Biochemist: The target is the polymerase beta nucleotidyltransferase domain-containing protein from Clostridia.

Target sequence: MDLQTKKYSLPAKEKGIIKEKISACLLTIQEILFAYVHGSFIADGFRDIDLAVYLRNNIQEPTLYEIDLEMKLEKLINHPIDVRVLNSAPLSFQSSVIKTGTLLFSKDEDLRIDFQVLTLKMYFDFEPFRRRYMKEVFSIEI

Starting minibinder: MSPEERRIRRRVRRKVPRDMLEATGQTVARYGGDREEAIFAFRSYAALAAEILEKLLRTVSRRFQ

Predicted structure:
């Protein structure tokens, strides 16, 4: 049993307040077009608040952008936040966010729907190959 | 080193390996690789992850100079 797991379980009302604070902050950032919360925050027993953002333009250093935004939001929310930039994220992550995430806001709903349609179409085209890869990697990692 | 720089470095060290593993899976799935191609892809992304990590940590160091 790990001492650092299962630290956070919040009522839906408190999760709603957190989502509103995150949304308000993100809405002031001009390059962010839409955002989701996803992962275990949606369910009970979470560690980080998982946030996915879609930017107007691709950026050179997504990792450092994510870290800078995490630190900004953590000061506001006082809770660990994990940020992913959707634009450059792997297809499996993008599709997981679309399927299971909760939209916080959208400044361009037509673009978001186009992104969603393209991502799911590409994901279904590649799903059989991805499943085979996971099996082969696990069976050959010794 | 400042506490802020230390926090950023720790996050870089967490994110880069995670991104590498996800990219490996996507690359193999896209091309339907066999076992040897999967091993090659994993080794290639591990080497690239090390280079990316060092580049990002140098960039972080410059930010705090």
């Amino acid at each position: 049993m790990d001492l650092q797991t299962k630290k956070y379980s919040l009522p839906a009302k408190e999760k709603g307040i957190i989502k509103e604070k995150i949304s308000a902050c993100l809405l002031t950032i001009q390059e962010i077009l839409f955002a989701y919360v996803h992962g275990s925050f949606i369910a009970d027993g979470f560690r980080d608040i998982d946030l996915a953002v879609y930017l107007r333009n691709n950026i050179q250093e997504p990792t450092l952008y994510e870290i800078d935004l995490e630190m900004k939001l953590e000061k506001l929310i006082n809770h660990p936040i994990d940020v992913r930039v959707l634009n450059s994220a792997p297809l499996s992550f993008q599709s997981s966010v679309i399927k299971t995430g909760t939209l916080l806001f959208s400044k361009d709903e037509d673009l978001r729907i186009d992104f969603q349609v393209l991502t799911l179409k590409m994901y279904f085209d590649f799903e059989p190959f991805r499943r085979r890869y996971m099996k082969e990697v696990f069976s050959i990692e010794i | 080193m400042s506490p802020e720089e230390r926090r950023i470095r720790r996050r870089v060290r967490r994110k880069v390996p995670r991104d590498m593993l996800e990219a490996t899976g996507q690359t193999v799935a896209r091309y339907g690789g066999d076992r040897e191609e999967a091993i090659f892809a994993f080794r290639s992304y591990a080497a690239l992850a090390a280079e990316i990590l060092e580049k990002l940590l140098r960039t972080v160091s410059r930010r705090f100079q």

Structural biologist: All structures and effects on binding here are computed estimates, untested by experiment.

Biochemist: The first step is Gln26Glu in the binder. Is it worth it?

Structural biologist: Gln26, in helix 1, rests against target Pro90 and Leu91 and hydrogen-bonds to the Leu91 backbone. The swap is probably worthwhile, with a large gain in binding predicted. Glu26 keeps those contacts, reaches target Phe126, and hydrogen-bonds to the backbone and side chain of target Ser92. Its carboxylate, a strong hydrogen-bond acceptor, likely suits this site. This becomes the reference, the design that further mutations build on.

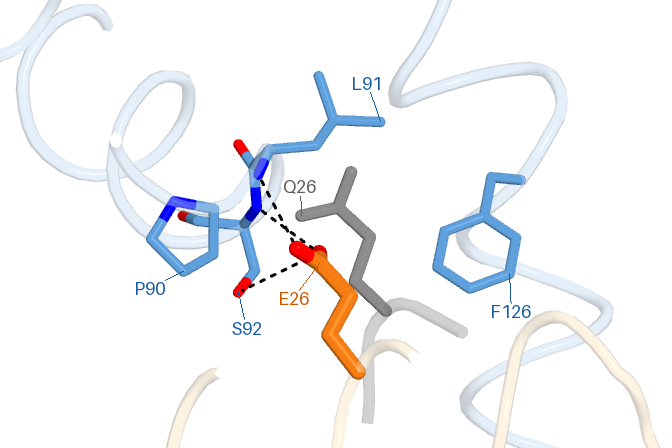
Gln26Glu, with the old side chain gray, the new one orange, and target Pro90, Leu91, Ser92 and Phe126 blue. The close-ups each come from a single predicted structure, whose polar contacts are dashed; the text follows the consensus of the predictions, so the two can differ.

Biochemist: What is the expected effect of Val12Asn?

Structural biologist: Val12, in helix 1, sits against target Ile67. The mutation is expected to diminish binding greatly. No reliable bound arrangement emerges, so the new contacts are unknown, but a polar amide probably makes a poor partner for isoleucine. Val12 stays.

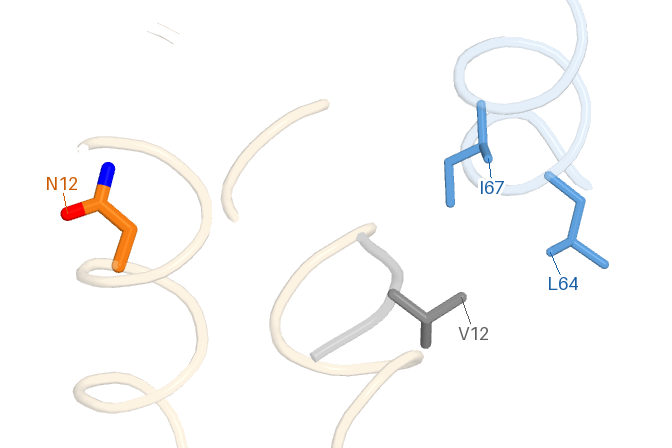
Val12Asn overlaid on the reference pose, with target Leu64 and Ile67.

Biochemist: Does Val60Trp damage the interface?

Structural biologist: Val60, in helix 2, just grazes target Leu64. Predicted binding suffers badly with tryptophan, and the binder cannot be placed with confidence. The indole may be too bulky here, so valine remains.

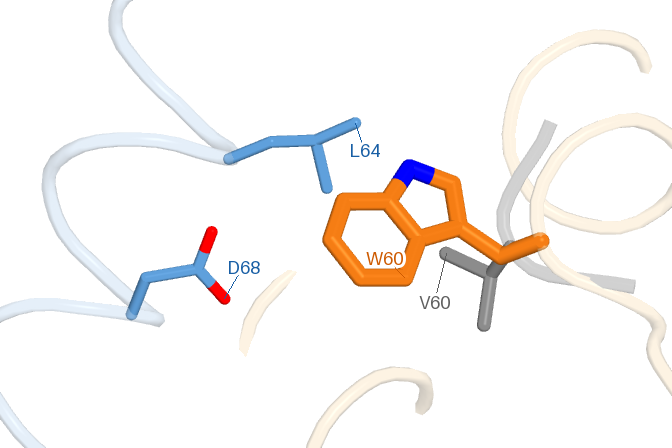
Val60Trp overlaid on the reference pose, with target Leu64 and Asp68.

Biochemist: Explain what Arg18Tyr+Glu22Met does.

Structural biologist: In helix 1, Arg18 forms a salt bridge with target Asp82 while lying near the like-charged target Arg84, which pairs with binder Glu22. The mutations severely impair predicted binding and are dropped. Tyr18 leans on target Arg84, and Met22 only brushes target Pro90 and Ser92. Losing both bridges probably outweighs any relief from repulsion.

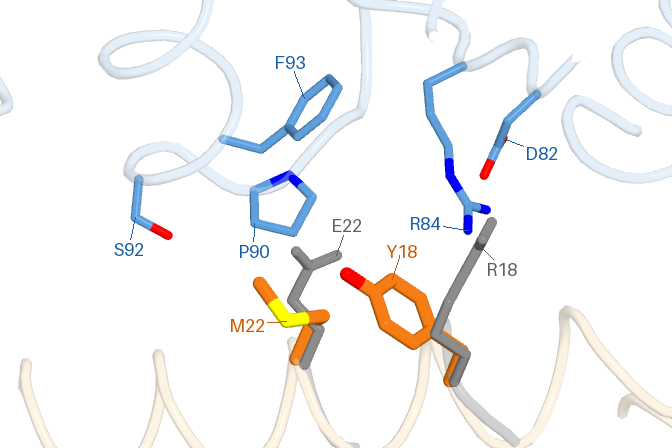
Arg18Tyr+Glu22Met, with target Asp82, Arg84, Pro90 and Ser92.

Biochemist: In which direction does Ile52Arg+Lys55Arg push binding?

Structural biologist: Neither helix 2 residue has a lasting target contact in the reference. The predicted push is upward. Both arginines form salt bridges with target Glu61, and Arg52 hydrogen-bonds to target Thr63. Their long, positive side chains seem suited to that acidic loop residue, though neither earns the credit alone. This is the new reference.

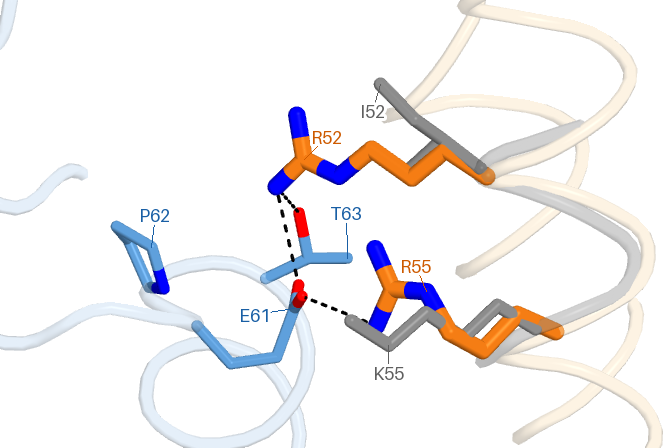
Ile52Arg+Lys55Arg, with target Glu61, Pro62 and Thr63.

Biochemist: Does Gly33Leu sacrifice binding strength?

Structural biologist: Gly33, in the binder's loop, hydrogen-bonds through its backbone to target Tyr133. Predicted strength does fall, so the reference stands. Leu33 loses that bond and finds no stable replacement, perhaps because leucine restricts the shapes the loop can take.

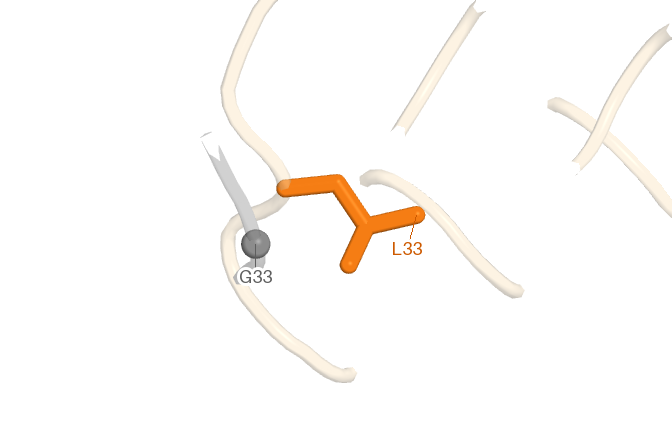
Gly33Leu, with the reference binder overlaid on the new pose.

Biochemist: Is Leu56Arg worth making?

Structural biologist: Leu56, in helix 2, nestles against target Glu61, Thr63 and Leu64. It is probably best left alone, as predicted binding falls sharply. Arg56 gains a salt bridge with Glu61 but leaves Thr63 and Leu64, suggesting that another charge pair cannot replace the nonpolar packing.

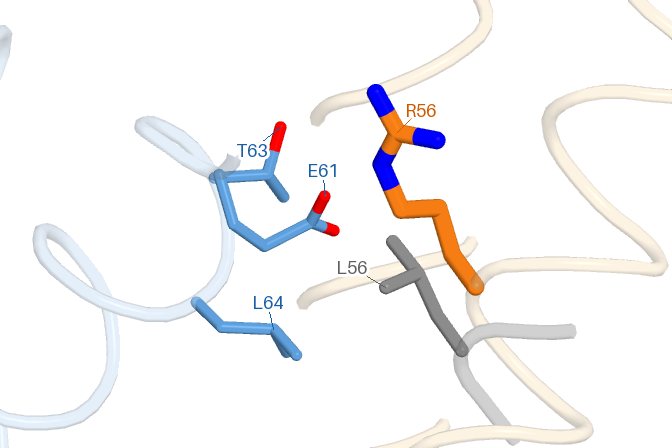
Leu56Arg, with target Glu61, Thr63 and Leu64.

Biochemist: What should I expect from Ile8Val+Leu56Asn?

Structural biologist: Ile8, in helix 1, touches target Ile67 and Met71, while Leu56 covers the patch just described. The pair is expected to diminish binding and is not kept. Val8 retains both partners, whereas Asn56 hardly reaches its own. That hints at lost packing at position 56, although the smaller valine may contribute.

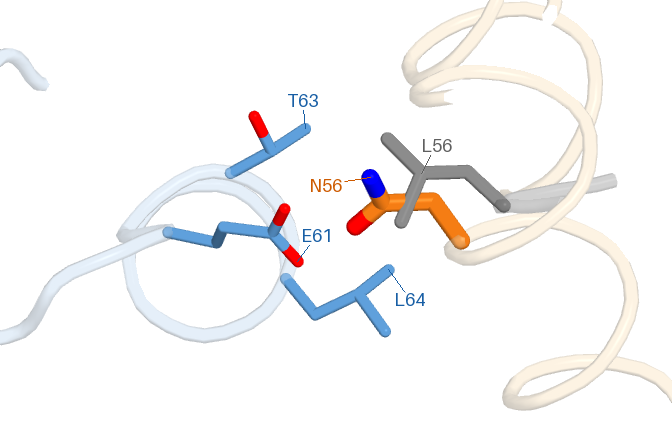
Leu56Asn, with target Glu61, Thr63 and Leu64.

Biochemist: Does Gly33Leu+Phe40Gly harm the interface?

Structural biologist: Gly33 has its backbone bond to target Tyr133, and Phe40, in helix 2, has no consistent target partner. The pair is predicted to benefit binding and becomes the reference. Neither new residue holds the target, so the contacts do not explain the gain. Since Gly33Leu alone is unfavorable, Phe40Gly appears to make the difference, at least alongside Leu33.

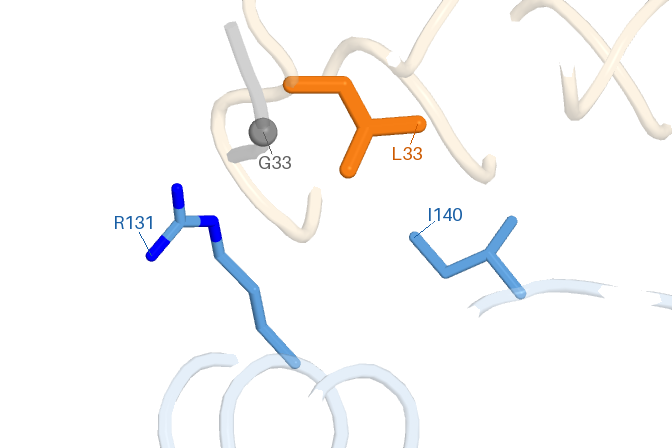
Gly33Leu, with target Arg131 and Ile140 and the earlier binder overlaid on the new pose.

Biochemist: What does Glu22Asp+Tyr31Asn do to binding?

Structural biologist: Glu22 pairs with target Arg84, while Tyr31, late in helix 1, makes no persistent contact. The combination impairs modeled binding and is set aside. Asp22 keeps the salt bridge, and Asn31 stays unengaged. The shorter acid might bridge with poorer geometry, but this step cannot separate the mutations.

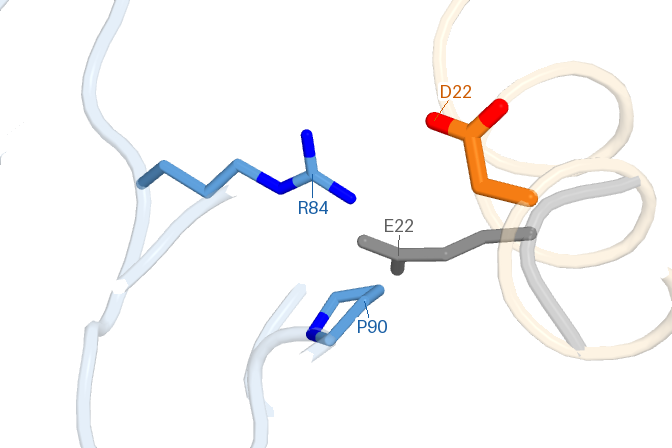
Glu22Asp, with target Arg84 and Pro90 and the reference binder overlaid on the new pose.

Biochemist: Which way does Glu22Asp+Glu26Tyr move things?

Structural biologist: Besides the Glu22 bridge to target Arg84, this involves Glu26's hydrogen bonds to target Ser92. Predicted binding moves downward, so both glutamates stay. Asp22 still bridges, but Tyr26 merely lies against Ser92. The lost hydrogen bonds are a plausible cost, as is the shortened acid.

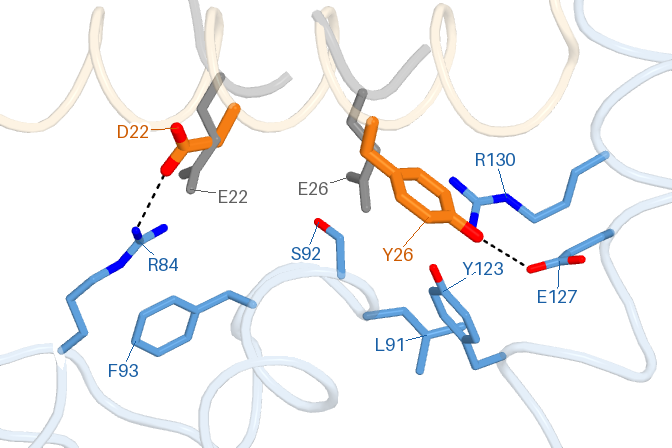
Glu22Asp+Glu26Tyr, with target residues including Arg84, Leu91 and Ser92.

Biochemist: Does Arg18Lys+Glu22Leu give up any strength?

Structural biologist: Arg18 and Glu22 pair with target Asp82 and Arg84, respectively. Strength is lost in the prediction, and the reference is unchanged. Lys18 preserves its bridge, while Leu22 only skims Arg84. The missing charge pair may be responsible, though binder Leu56 also loses touch with target Leu64.

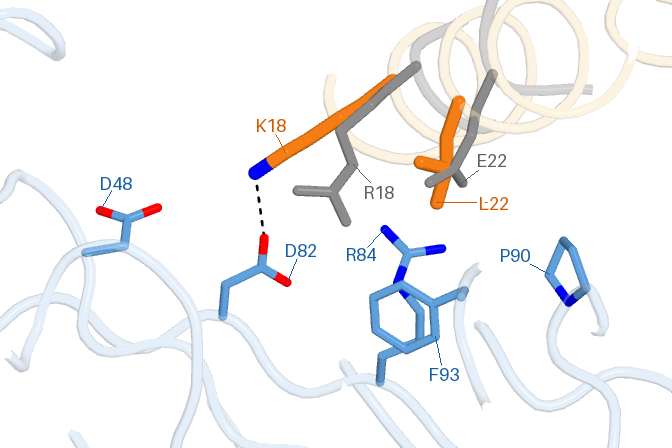
Arg18Lys+Glu22Leu, with target residues including Asp82, Arg84 and Pro90.

Biochemist: Is Tyr31Asn worthwhile by itself?

Structural biologist: Tyr31 has no regular partner on the target. Little change in binding is expected, so it stays. Asn31 finds no partner either, although binder Glu26 loses its bond to the target Ser92 backbone. This points to Glu22Asp as the likely liability in Glu22Asp+Tyr31Asn.

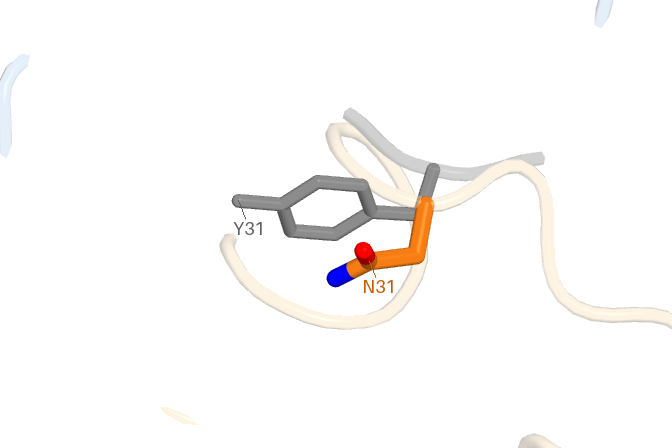
Tyr31Asn, with the reference binder overlaid on the new pose.

Biochemist: Briefly, what is the expected effect of Tyr31Asn+Ser44Phe?

Structural biologist: Like Tyr31, Ser44 in helix 2 has no sustained target contact. Essentially no effect on binding is expected, and neither mutation is adopted. Both replacements remain unengaged, which probably explains the tolerance.

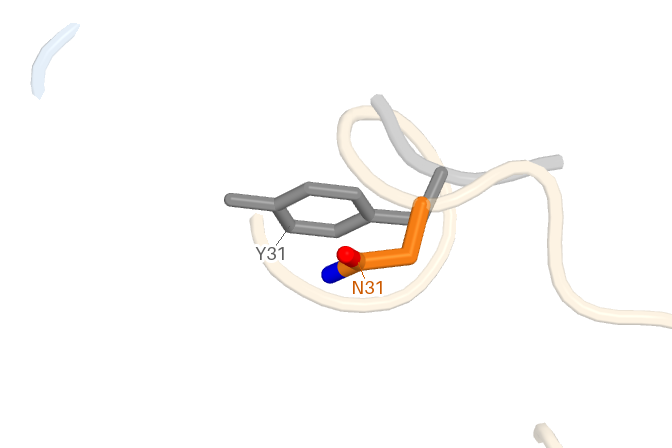
Tyr31Asn from the paired mutations, with the reference binder overlaid on the new pose.

Biochemist: Would Val60Phe damage the interface?

Structural biologist: In this reference, Val60 sits against target Leu64. Predicted binding suffers greatly, so valine is retained. Phe60 touches both Leu64 and target Ile67, but more contact need not mean a better fit. As with tryptophan, an aromatic ring may crowd the interface.

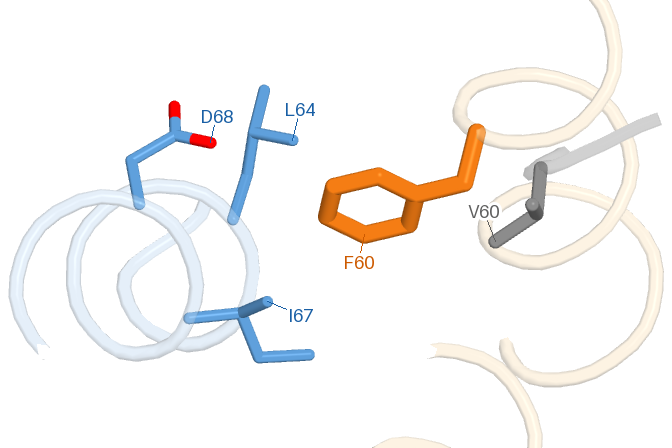
Val60Phe, with target Leu64, Ile67 and Asp68.

Biochemist: Explain the effect of Leu48Phe+Arg55His.

Structural biologist: Neither helix 2 residue engages the target steadily in this reference, where Arg55's earlier bridge is no longer consistent. The pair impairs predicted binding and is dropped. Phe48 gains no partner. His55 hydrogen-bonds to target Glu61, but binder Arg52 and Leu56 lose their contacts with that glutamate, probably a poor trade.

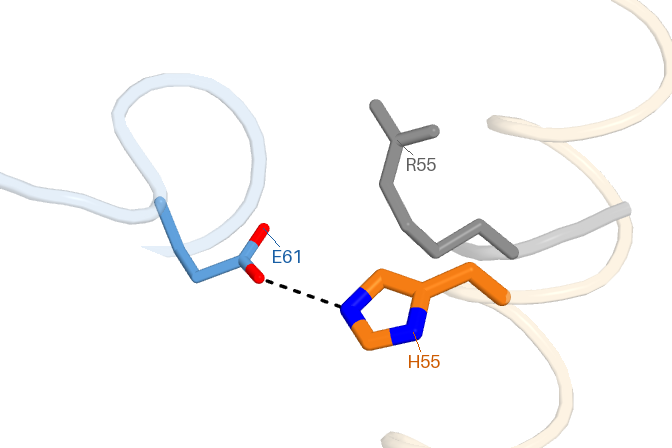
Arg55His, with target Glu61.

Biochemist: Where does Glu37Gln push binding?

Structural biologist: Glu37, early in helix 2, has no stable hold on the target. Predicted binding stays about where it is, and the reference stands. Gln37 is equally uninvolved, so this charge seems to matter little.

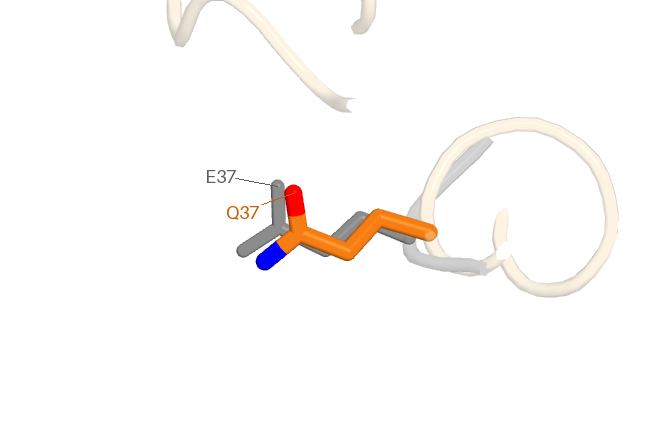
Glu37Gln, with the reference binder overlaid on the new pose.

Biochemist: Does Arg11Tyr sacrifice strength?

Structural biologist: Arg11, in helix 1, lies along target Ile67 and forms salt bridges with target Glu70 and Glu74. A great deal of predicted strength is sacrificed, so arginine stays. Tyr11 keeps the Ile67 contact and hydrogen-bonds to Glu74, but a neutral hydroxyl apparently cannot replace a positive charge between those acids.

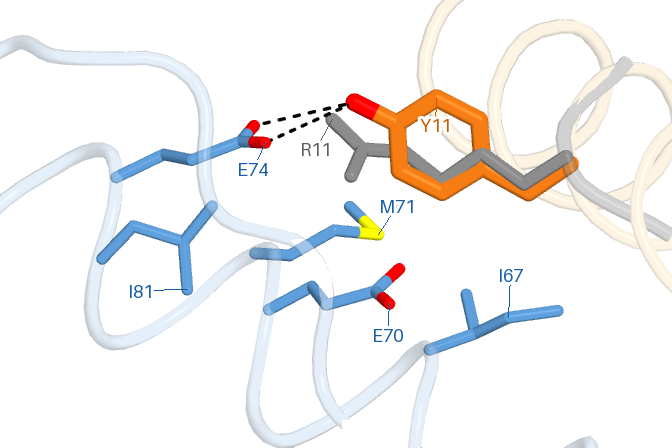
Arg11Tyr, with target residues including Ile67, Glu70 and Glu74.

Biochemist: How about Arg30Tyr, is that worth it?

Structural biologist: Arg30, late in helix 1, has no dependable target contact in the reference. No real change in binding is expected, so the mutation is not kept. Tyr30 only brushes target Phe126, presumably too lightly to matter.

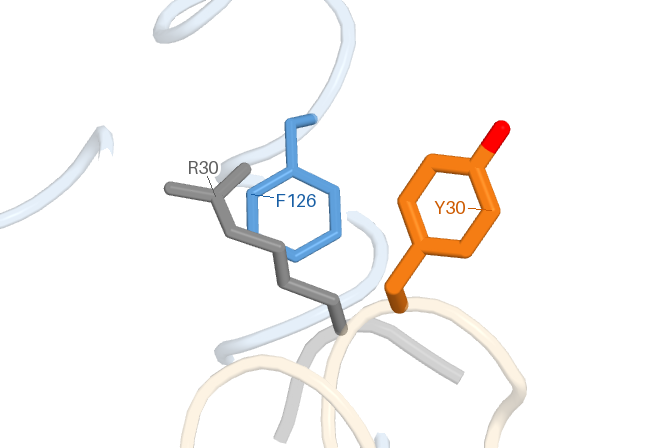
Arg30Tyr, with target Phe126 and the reference binder overlaid on the new pose.

Biochemist: Which design ranks best overall?

Structural biologist: The one carrying Gln26Glu+Gly33Leu+Phe40Gly+Ile52Arg+Lys55Arg. It has a confidently modeled interface and is predicted to bind far better than the start.

Its sequence: MSPEERRIRRRVRRKVPRDMLEATGETVARYGLDREEAIGAFRSYAALAAERLERLLRTVSRRFQ

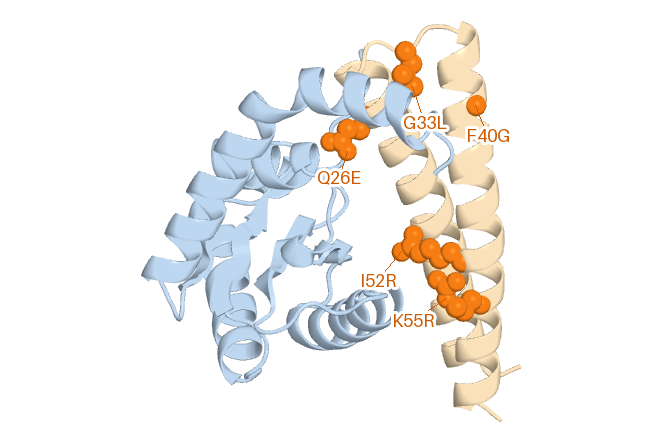
The final complex, with the target pale blue, the binder pale orange, and side chains that differ from the start as orange spheres.

Biochemist: So what does this target want from a binder?

Structural biologist: The predictions favor aliphatic side chains at binder positions 8, 12, 56 and 60, covering target Leu64, Ile67 and Met71. Matching charges surround that patch. Binder Arg11, Arg14, Lys15 and Arg18 face the acidic surface formed by target Glu66, Glu70, Glu74 and Asp82, while binder Arg52 and Arg63 meet target Glu61 and Asp68. For binder positions 14, 15 and 63, the evidence is modeled contacts alone.

Glutamate is favored at binder position 26, where it hydrogen-bonds to target Ser92, and at 22, where it pairs with target Arg84 and seems preferable to aspartate. The substitutions at binder positions 30, 31, 37 and 44 appear to matter little, and the benefit of Leu33 with Gly40 remains unexplained.

The predictions argue against polar replacements for binder Val12 or Leu56, aromatic bulk at position 60, and trading the salt bridges of helix 1 for neutral contacts.